# Replacements in a minibinder against a YlxP-like protein

The target was a YlxP-like protein from Bhargavaea.

Target sequence: MIVAAECEFFLYDTHSLKEKRAILQRMLTRARQQFNVSIAETDHQDLWQRAGITLAAASSSGTVAEREIDRVLNFLMSHSGWEMTSSKKYHL

Starting binder sequence: DSVERRLRRALERVVELARRFGVRLDLEAMSDPRGAVVGLKHVLKRVTKDERVKRSMAEKFRRARSPEDVLEAAQEVIEILEAEQ

Backbone model:
């Protein structure tokens, strides 16, 4: 069973794509290390104050997969340098 | 003149005023209503310490759904920023 999420962030204090990419690299790498998910930037790659991120979890239980997605979303939202502007979950 | 054009001009003004307070905003990141609301919130939080202003605008930001709502919020932020200089 697969649960996925698409989410979008506004980055408060970045002034270049280089700064954004450094933040994203750190956050996405930590998410991959701490949680059982696939995660990547999938939208707004050309904007320095926005990021679109997609993540997915697989498990024998849809409840376990969704819980892992929620843990990652909470982790991403804990970073004070951005704010989540939207999210959508998919049960596949 | 469409609401979307008026909104873009208002957001351009916000970006210019924010710069005077040392706040950098990417206009393209504010191209949708949700991005615009978050950008407006950010500049207001950085510029004003008046809790009544922040509470009043927080409700307006929370309720903003349409481009018309965001335009009204942007116009009020402009007034607040102009009064702070």
């Amino acid at each position: 069973m697969i649960v996925a999420a698409e989410c979008e962030f506004f980055l408060y204090d970045t002034h270049s794509l280089k700064e954004k990419r450094a933040i994203l690299q750190r956050m996405l790498t930590r998410a991959r290390q701490q949680f059982n998910v696939s995660i990547a930037e999938t939208d707004h790659q050309d904007l320095w104050q926005r990021a679109g991120i997609t993540l997915a979890a697989a498990s024998s239980s849809g409840t376990v997969a969704e819980r892992e997605i929620d843990r990652v979303l909470n982790f991403l939202m804990s970073h004070s340098g951005w704010e989540m502007t939207s999210s959508k979950k998919y049960h596949l | 003149d469409s609401v979307e054009r008026r909104l873009r001009r208002a957001l351009e003004r916000v970006v210019e005023l924010a710069r005077r307070f040392g706040v950098r905003l990417d206009l393209e990141a504010m191209s949708d209503p949700r991005g615009a609301v978050v950008g407006l919130k950010h500049v207001l939080k950085r510029v004003t310490k008046d809790e009544r202003v922040k509470r009043s605008m927080a409700e307006k930001f929370r309720r903003a759904r349409s481009p018309e709502d965001v335009l009204e919020a942007a116009q009020e932020v402009i007034e607040i920023l102009e009064a702070e200089q």

All structures were computed, and every gain, loss or tie in binding was a prediction rather than a measurement.

## Asp32Asn/Gly35Met/Val38Asn/Arg46His

In the starting binder, the first incumbent, Asp32 and Arg46 formed salt bridges with the target's Arg50 and Asp13. Gly35 grazed target Phe10 and Arg50, and Val38 lay against target Phe10, Glu83 and Thr85.

With these four replacements, predicted binding weakened sharply, and no reliable pose emerged. Removing two charge pairs and making a hydrophobic contact polar could each have contributed.

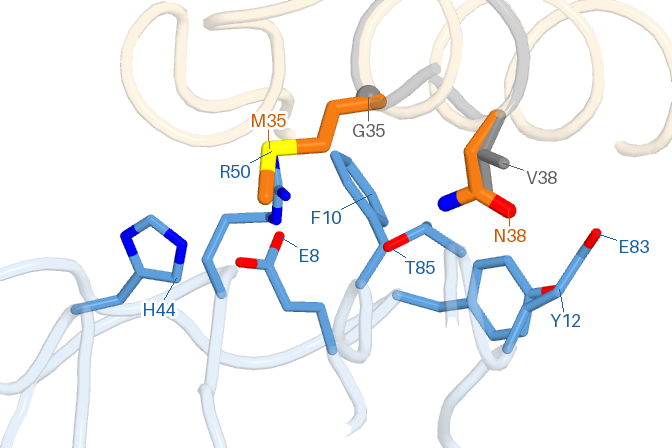
Val38Asn and Gly35Met, laid onto the incumbent's pose near target Phe10, Arg50, Glu83 and Thr85, with old side chains gray, new ones orange and target residues blue. In every panel, a dashed line is a polar contact in that particular model; a bond that most other predictions lack is treated as absent in the text.

## Ser56Arg

Binder Ser56, in the fourth helix, had no lasting contact with the target. With arginine in place, the binder was predicted to bind about as well, and the incumbent stayed. The longer side chain found no steady partner either.

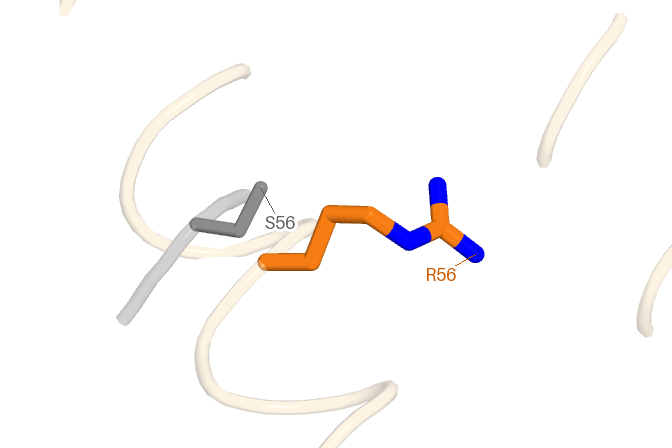
Ser56Arg, with no target residue near enough to draw.

## Asp26Gly/Gly35Phe/Gly39Phe/Lys41Ala

The binder's loop residue Asp26 rested against target Trp48 and Gln49, with a backbone hydrogen bond to the latter. Gly35 and Gly39 brushed target Phe10, and Lys41 paired with target Glu83.

The model suggested that this set greatly diminished binding, and it gave no dependable placement. Two new rings may have crowded the interface just as a loop contact and a salt bridge were removed.

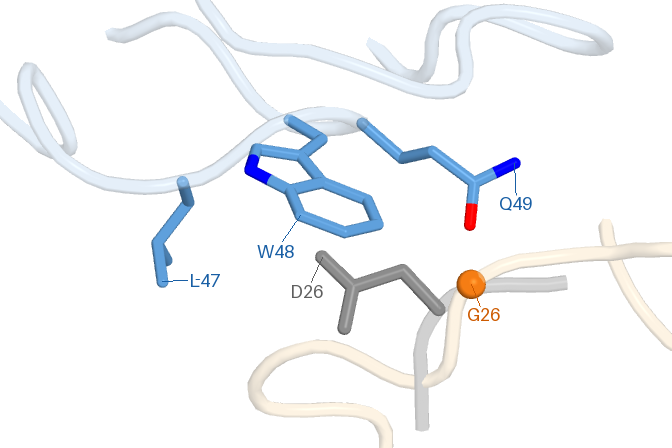
Asp26Gly beside target Leu47, Trp48 and Gln49.

## Gly35Ala/Val38Ala/His42Glu/Arg46Glu

These residues lined the binder's third helix: Gly35 and Val38 faced target Phe10, His42 leaned on target Tyr12, and Arg46 paired with target Asp13.

When the replacements entered the incumbent, computed binding fell steeply and the pose became uncertain. Glu46 might have repelled Asp13, and Ala38 offered less hydrophobic surface, but neither was tested alone.

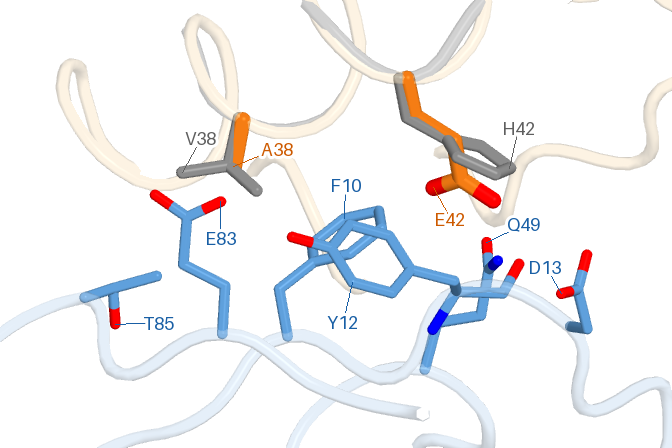
Val38Ala and His42Glu, laid onto the incumbent's pose near target Phe10, Tyr12, Asp13, Glu83 and Thr85.

## Asp32Glu

Binder Asp32 formed a salt bridge from a loop to target Arg50. Once it became glutamate, the predicted interaction was undermined, with no trustworthy pose to inspect. The charge was unchanged, so the extra length perhaps fitted poorly in this version of the binder.

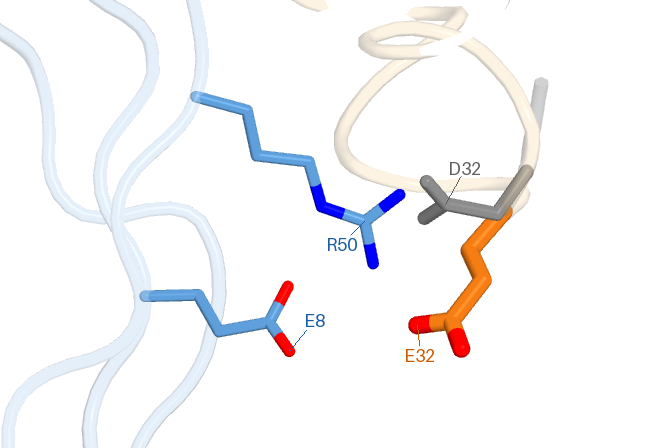
Asp32Glu near target Glu8 and Arg50.

## Asp26Ile

Binder Asp26 lay against target Trp48 and Gln49. With isoleucine there, predicted binding improved, and this design became the incumbent.

Ile26 kept both contacts and the backbone hydrogen bond to Gln49, while binder Leu25 settled against target Phe10. The gain may have come from this adjustment of the loop, or from nonpolar surface beside the tryptophan.

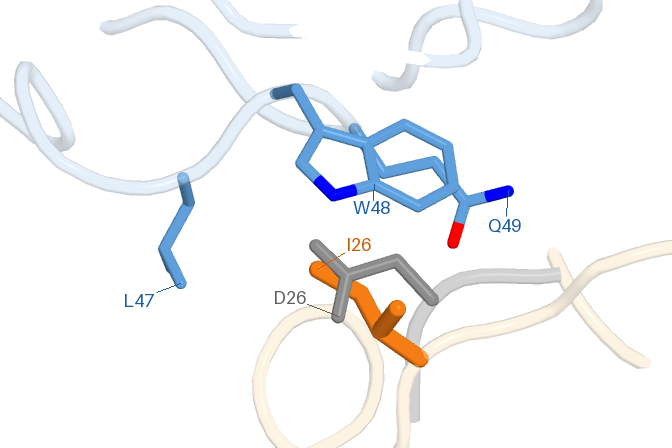
Asp26Ile beside target Leu47, Trp48 and Gln49.

## Asp32Glu on the Ile26 binder

In this incumbent, binder Asp32 paired with target Arg50 but also sat near the like-charged target Glu8. With glutamate in place, the binder was expected to bind better, and the replacement was kept.

Glu32 only skimmed Arg50 and no longer sat near Glu8. Binder Arg24 gained a hydrogen bond to the backbone of target His15, and Ile26 reached target Leu47. A backbone hydrogen bond to Arg50 passed from binder Ala29 to Glu28. Less repulsion and a resettled loop may have outweighed the lost salt bridge. The same replacement had fared worse with Asp26, so its value depended on its surroundings.

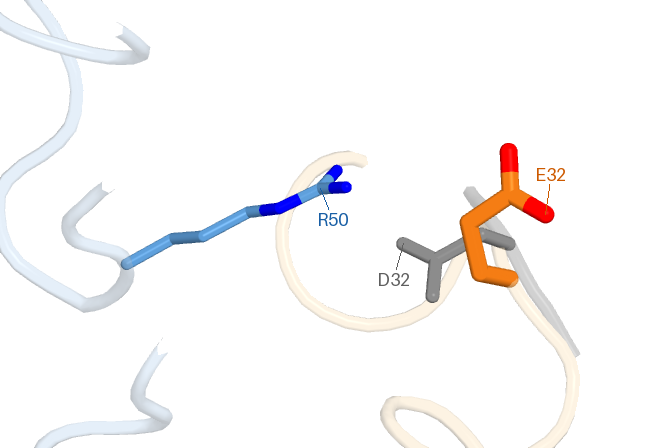
Asp32Glu on the Ile26 binder, near target Arg50.

## Arg24Pro/Ile26Tyr/Lys41Ile/Arg46Glu

Binder Arg24 touched target His15 and Trp48, and both it and Ile26 made backbone hydrogen bonds to target Gln49. Ile26 also covered target Leu47 and Trp48. Lys41 paired with target Glu83, while Arg46 only just reached target Asp13.

According to the model, these replacements likely cut binding severely, and the complex could not be placed reliably. Proline restricts the backbone and lacks an amide hydrogen, so it may have disturbed the loop. Losing positive charges opposite acidic residues was another possible cause.

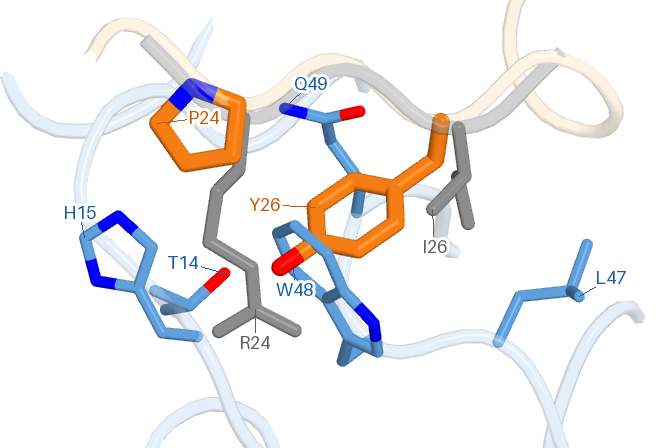
Ile26Tyr and Arg24Pro, laid onto the incumbent's pose near target His15, Leu47, Trp48 and Gln49.

## Ile26Tyr/Ser31Gly/Glu32Trp/Gly35Ala

Binder Ile26 lay along target Leu47, Trp48 and Gln49. Ser31 hydrogen-bonded to target Arg50, which Glu32 grazed, and Gly35 lightly met target Phe10 and Thr85.

When this set was introduced, modelled binding was much weaker and no credible pose remained. The design stripped polar partners from Arg50 and added two large aromatics, with no way to divide the blame.

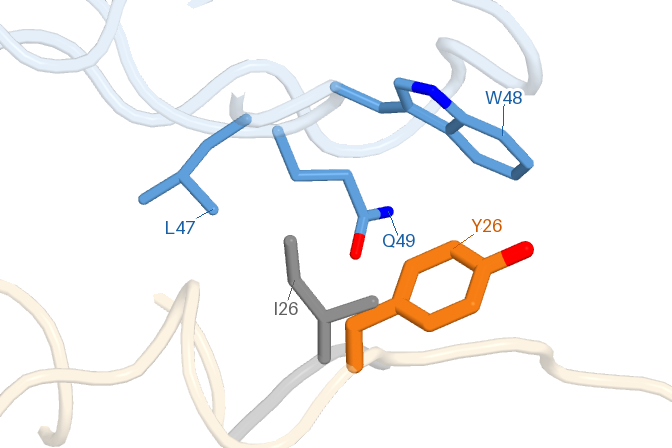
Ile26Tyr beside target Leu47, Trp48 and Gln49.

## Glu4Arg/Arg19Ala/Ile26Glu/Gly35Val

Glu4 and Arg19, in the binder's first helix, had no stable target contacts. Ile26 covered target Leu47, Trp48 and Gln49, and Gly35 brushed target Phe10 and Thr85.

Once these replacements were made, the predicted interaction was strengthened, and all four passed into the new incumbent.

Glu26 kept the isoleucine's contacts and added hydrogen bonds to Trp48 and to the backbone of Trp48 and Gln49. Val35 nestled against Thr85, while Arg4 and Ala19 stayed off the target. Binder Glu32 paired with target Arg50, though near target Glu8, and the backbone hydrogen bond to Arg50 returned from binder Glu28 to Ala29. Glu28 left target Leu47, and Ala29 left Phe10. The new contacts at 26 and 35 offered a plausible explanation, but no replacement could be credited alone.

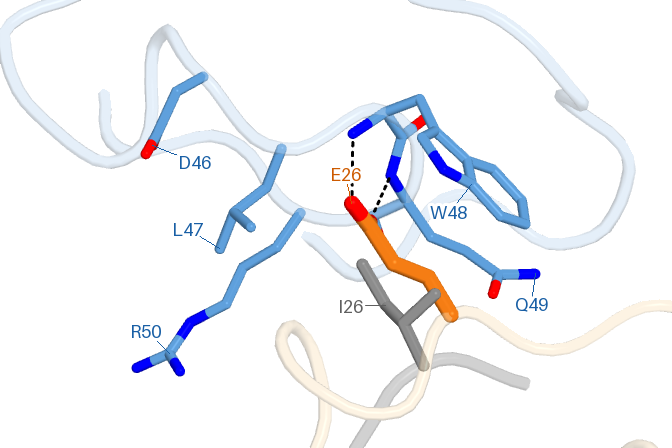
Ile26Glu beside target Leu47, Trp48 and Gln49.

## Ala29Leu

Ala29, in the binder's second helix, sat against target Gln49 and made a backbone hydrogen bond to target Arg50. With leucine, predicted binding dropped drastically and the pose was unresolved. A backbone held so near the target probably left little room for a larger side chain.

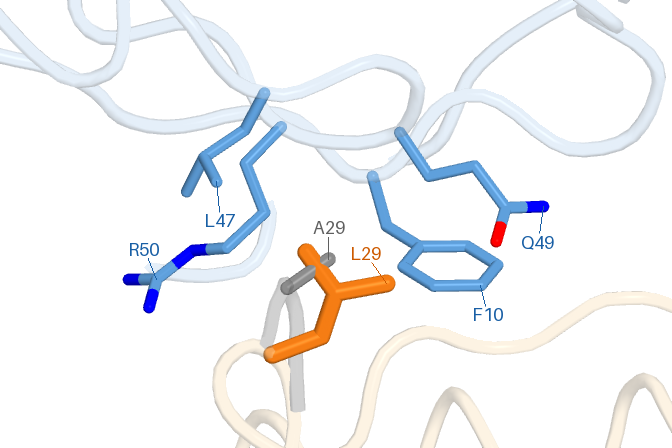
Ala29Leu near target Phe10, Leu47, Gln49 and Arg50.

## Arg46Tyr

Binder Arg46 formed a salt bridge with target Asp13. With tyrosine in place, the binder was predicted to bind less well.

Tyr46 made no persistent contact, and hydrogen bonds were also lost from binder Ala29 and Ser31 to target Arg50 and from binder Arg34 to target Ser86. The charge pair may have steadied the wider interface.

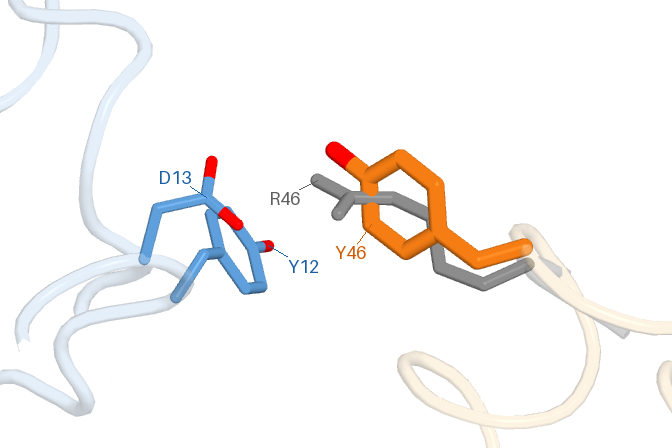
Arg46Tyr near target Tyr12 and Asp13.

## Glu26Asp/Val35Asp/Val38Ala/Glu51Pro

Binder Glu26 hydrogen-bonded to target Trp48 and Gln49. Both valines touched target Thr85, with Val38 also meeting target Phe10 and Glu83. Glu51 had no regular target partner.

The model indicated a large loss of binding and settled on no convincing pose. Weaker hydrophobic packing, shorter reach at 26 and a proline in the fourth helix were all possible causes.

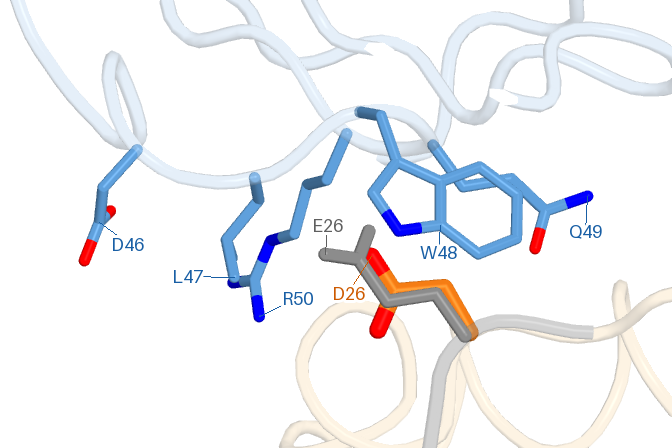
Glu26Asp, laid onto the incumbent's pose beside target Leu47, Trp48 and Gln49.

## Val38Glu

Binder Val38 rested on target Phe10, Glu83 and Thr85. When glutamate was introduced, computed binding was greatly weakened.

Glu38 still touched Phe10 and Glu83 but left Thr85. Binder Lys41 lost its salt bridge to Glu83, and binder Ala29 and Ser31 lost their hydrogen bonds to target Arg50. A negative charge beside Glu83, on a partly hydrophobic patch, probably explained the decline.

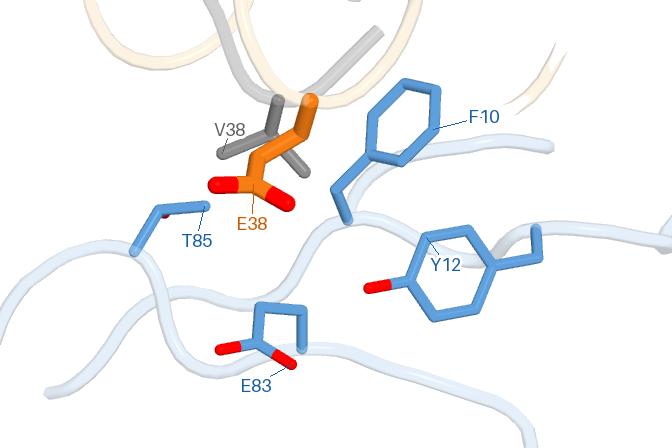
Val38Glu near target Phe10, Tyr12, Glu83 and Thr85.

## Leu25Val/Ala29Tyr/Glu32Trp/Lys41His

Binder Leu25 skimmed target Phe10, Trp48 and Gln49, and Ala29 sat close against target Gln49 and Arg50. Glu32 and Lys41 paired with target Arg50 and Glu83, respectively.

Once these were replaced, the modelled interaction was badly undermined and no pose could be trusted. Bulk at 29 was a suspect, given the leucine result, but both salt-bridging residues had gone too.

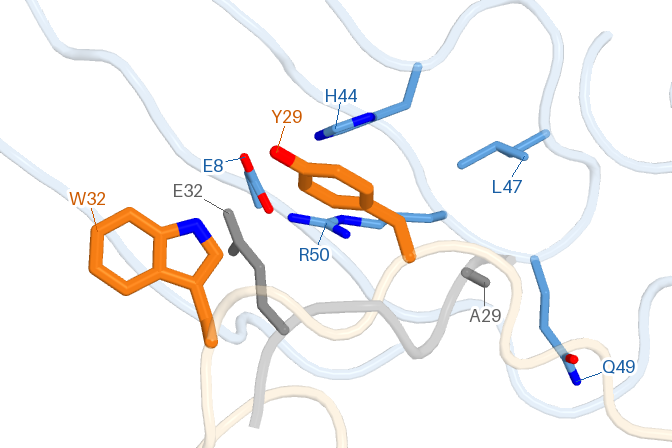
Glu32Trp and Ala29Tyr, laid onto the incumbent's pose near target Glu8, Leu47, Gln49 and Arg50.

## Ser56Arg on the Glu26 binder

Binder Ser56 still had no lasting target contact. With arginine, predicted binding held about steady, and the replacement was not kept. Again it found no partner, suggesting that the position lay outside the interface.

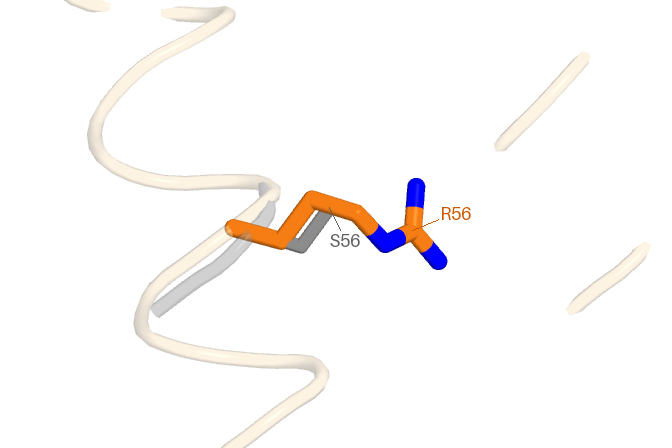
Ser56Arg on the Glu26 binder, with no target residue within drawing range.

## Glu26Gln

Binder Glu26 lay along target Leu47, Trp48 and Gln49, hydrogen-bonding to the last two. With glutamine in place, the binder was expected to bind much the same, and the incumbent remained.

Gln26 kept the hydrogen bonds to the target's backbone but lost the one to the Trp48 side chain and the packing against Gln49. Hydrogen bonds from binder Arg24 to Gln49 and from binder Ser31 to target Arg50 also disappeared. The tie suggested that reach and hydrogen bonding mattered more here than charge.

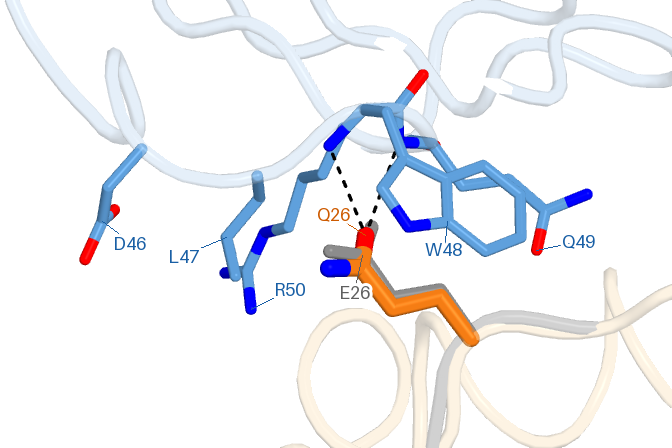
Glu26Gln beside target Leu47, Trp48 and Gln49.

## What the predictions favored

The best design carried Glu4Arg/Arg19Ala/Asp26Glu/Asp32Glu/Gly35Val. It was predicted to bind far better than the starting binder, with a confidently modelled interface.

Final binder sequence: DSVRRRLRRALERVVELAARFGVRLELEAMSEPRVAVVGLKHVLKRVTKDERVKRSMAEKFRRARSPEDVLEAAQEVIEILEAEQ

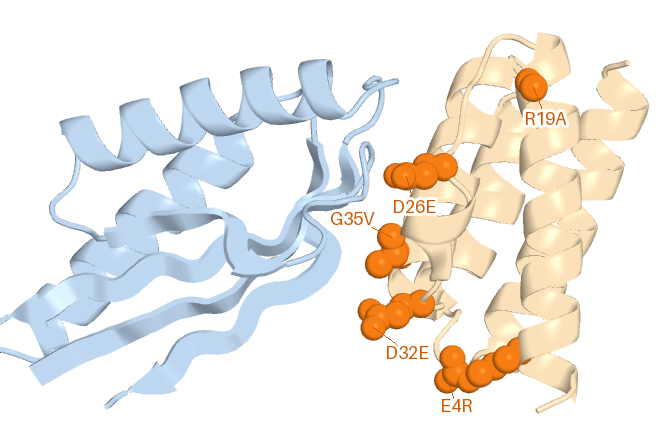
The whole final complex, with the target pale blue, the binder pale orange and side chains that differ from the start shown as orange spheres.

Along the target's Leu47 to Arg50 stretch, the predictions favored backbone hydrogen bonds from binder positions 24, 26 and 29, with a small alanine at 29. At 26, isoleucine improved on aspartate, while the best design used glutamate, for which glutamine served about equally. Binder Ser31 and Glu32 partnered target Arg50, although the best length for the acid at 32 depended on context.

On the binder's third helix, the favored arrangement set valines at 35 and 38 against target Thr85, with Val38 also covering target Phe10. Around them, binder Lys41 and Arg46 paired with target Glu83 and Asp13. Binder Arg34 met target Glu8 and Ser86, and binder His42 met target Tyr12, though neither was tested alone.

The clearest things to avoid, by these predictions, were bulk at 29, negative charge at 38 and loss of the positive charge at 46. Large aromatics at 26, 32, 35 and 39 appeared only in combinations that fared poorly, so the evidence against them was weaker.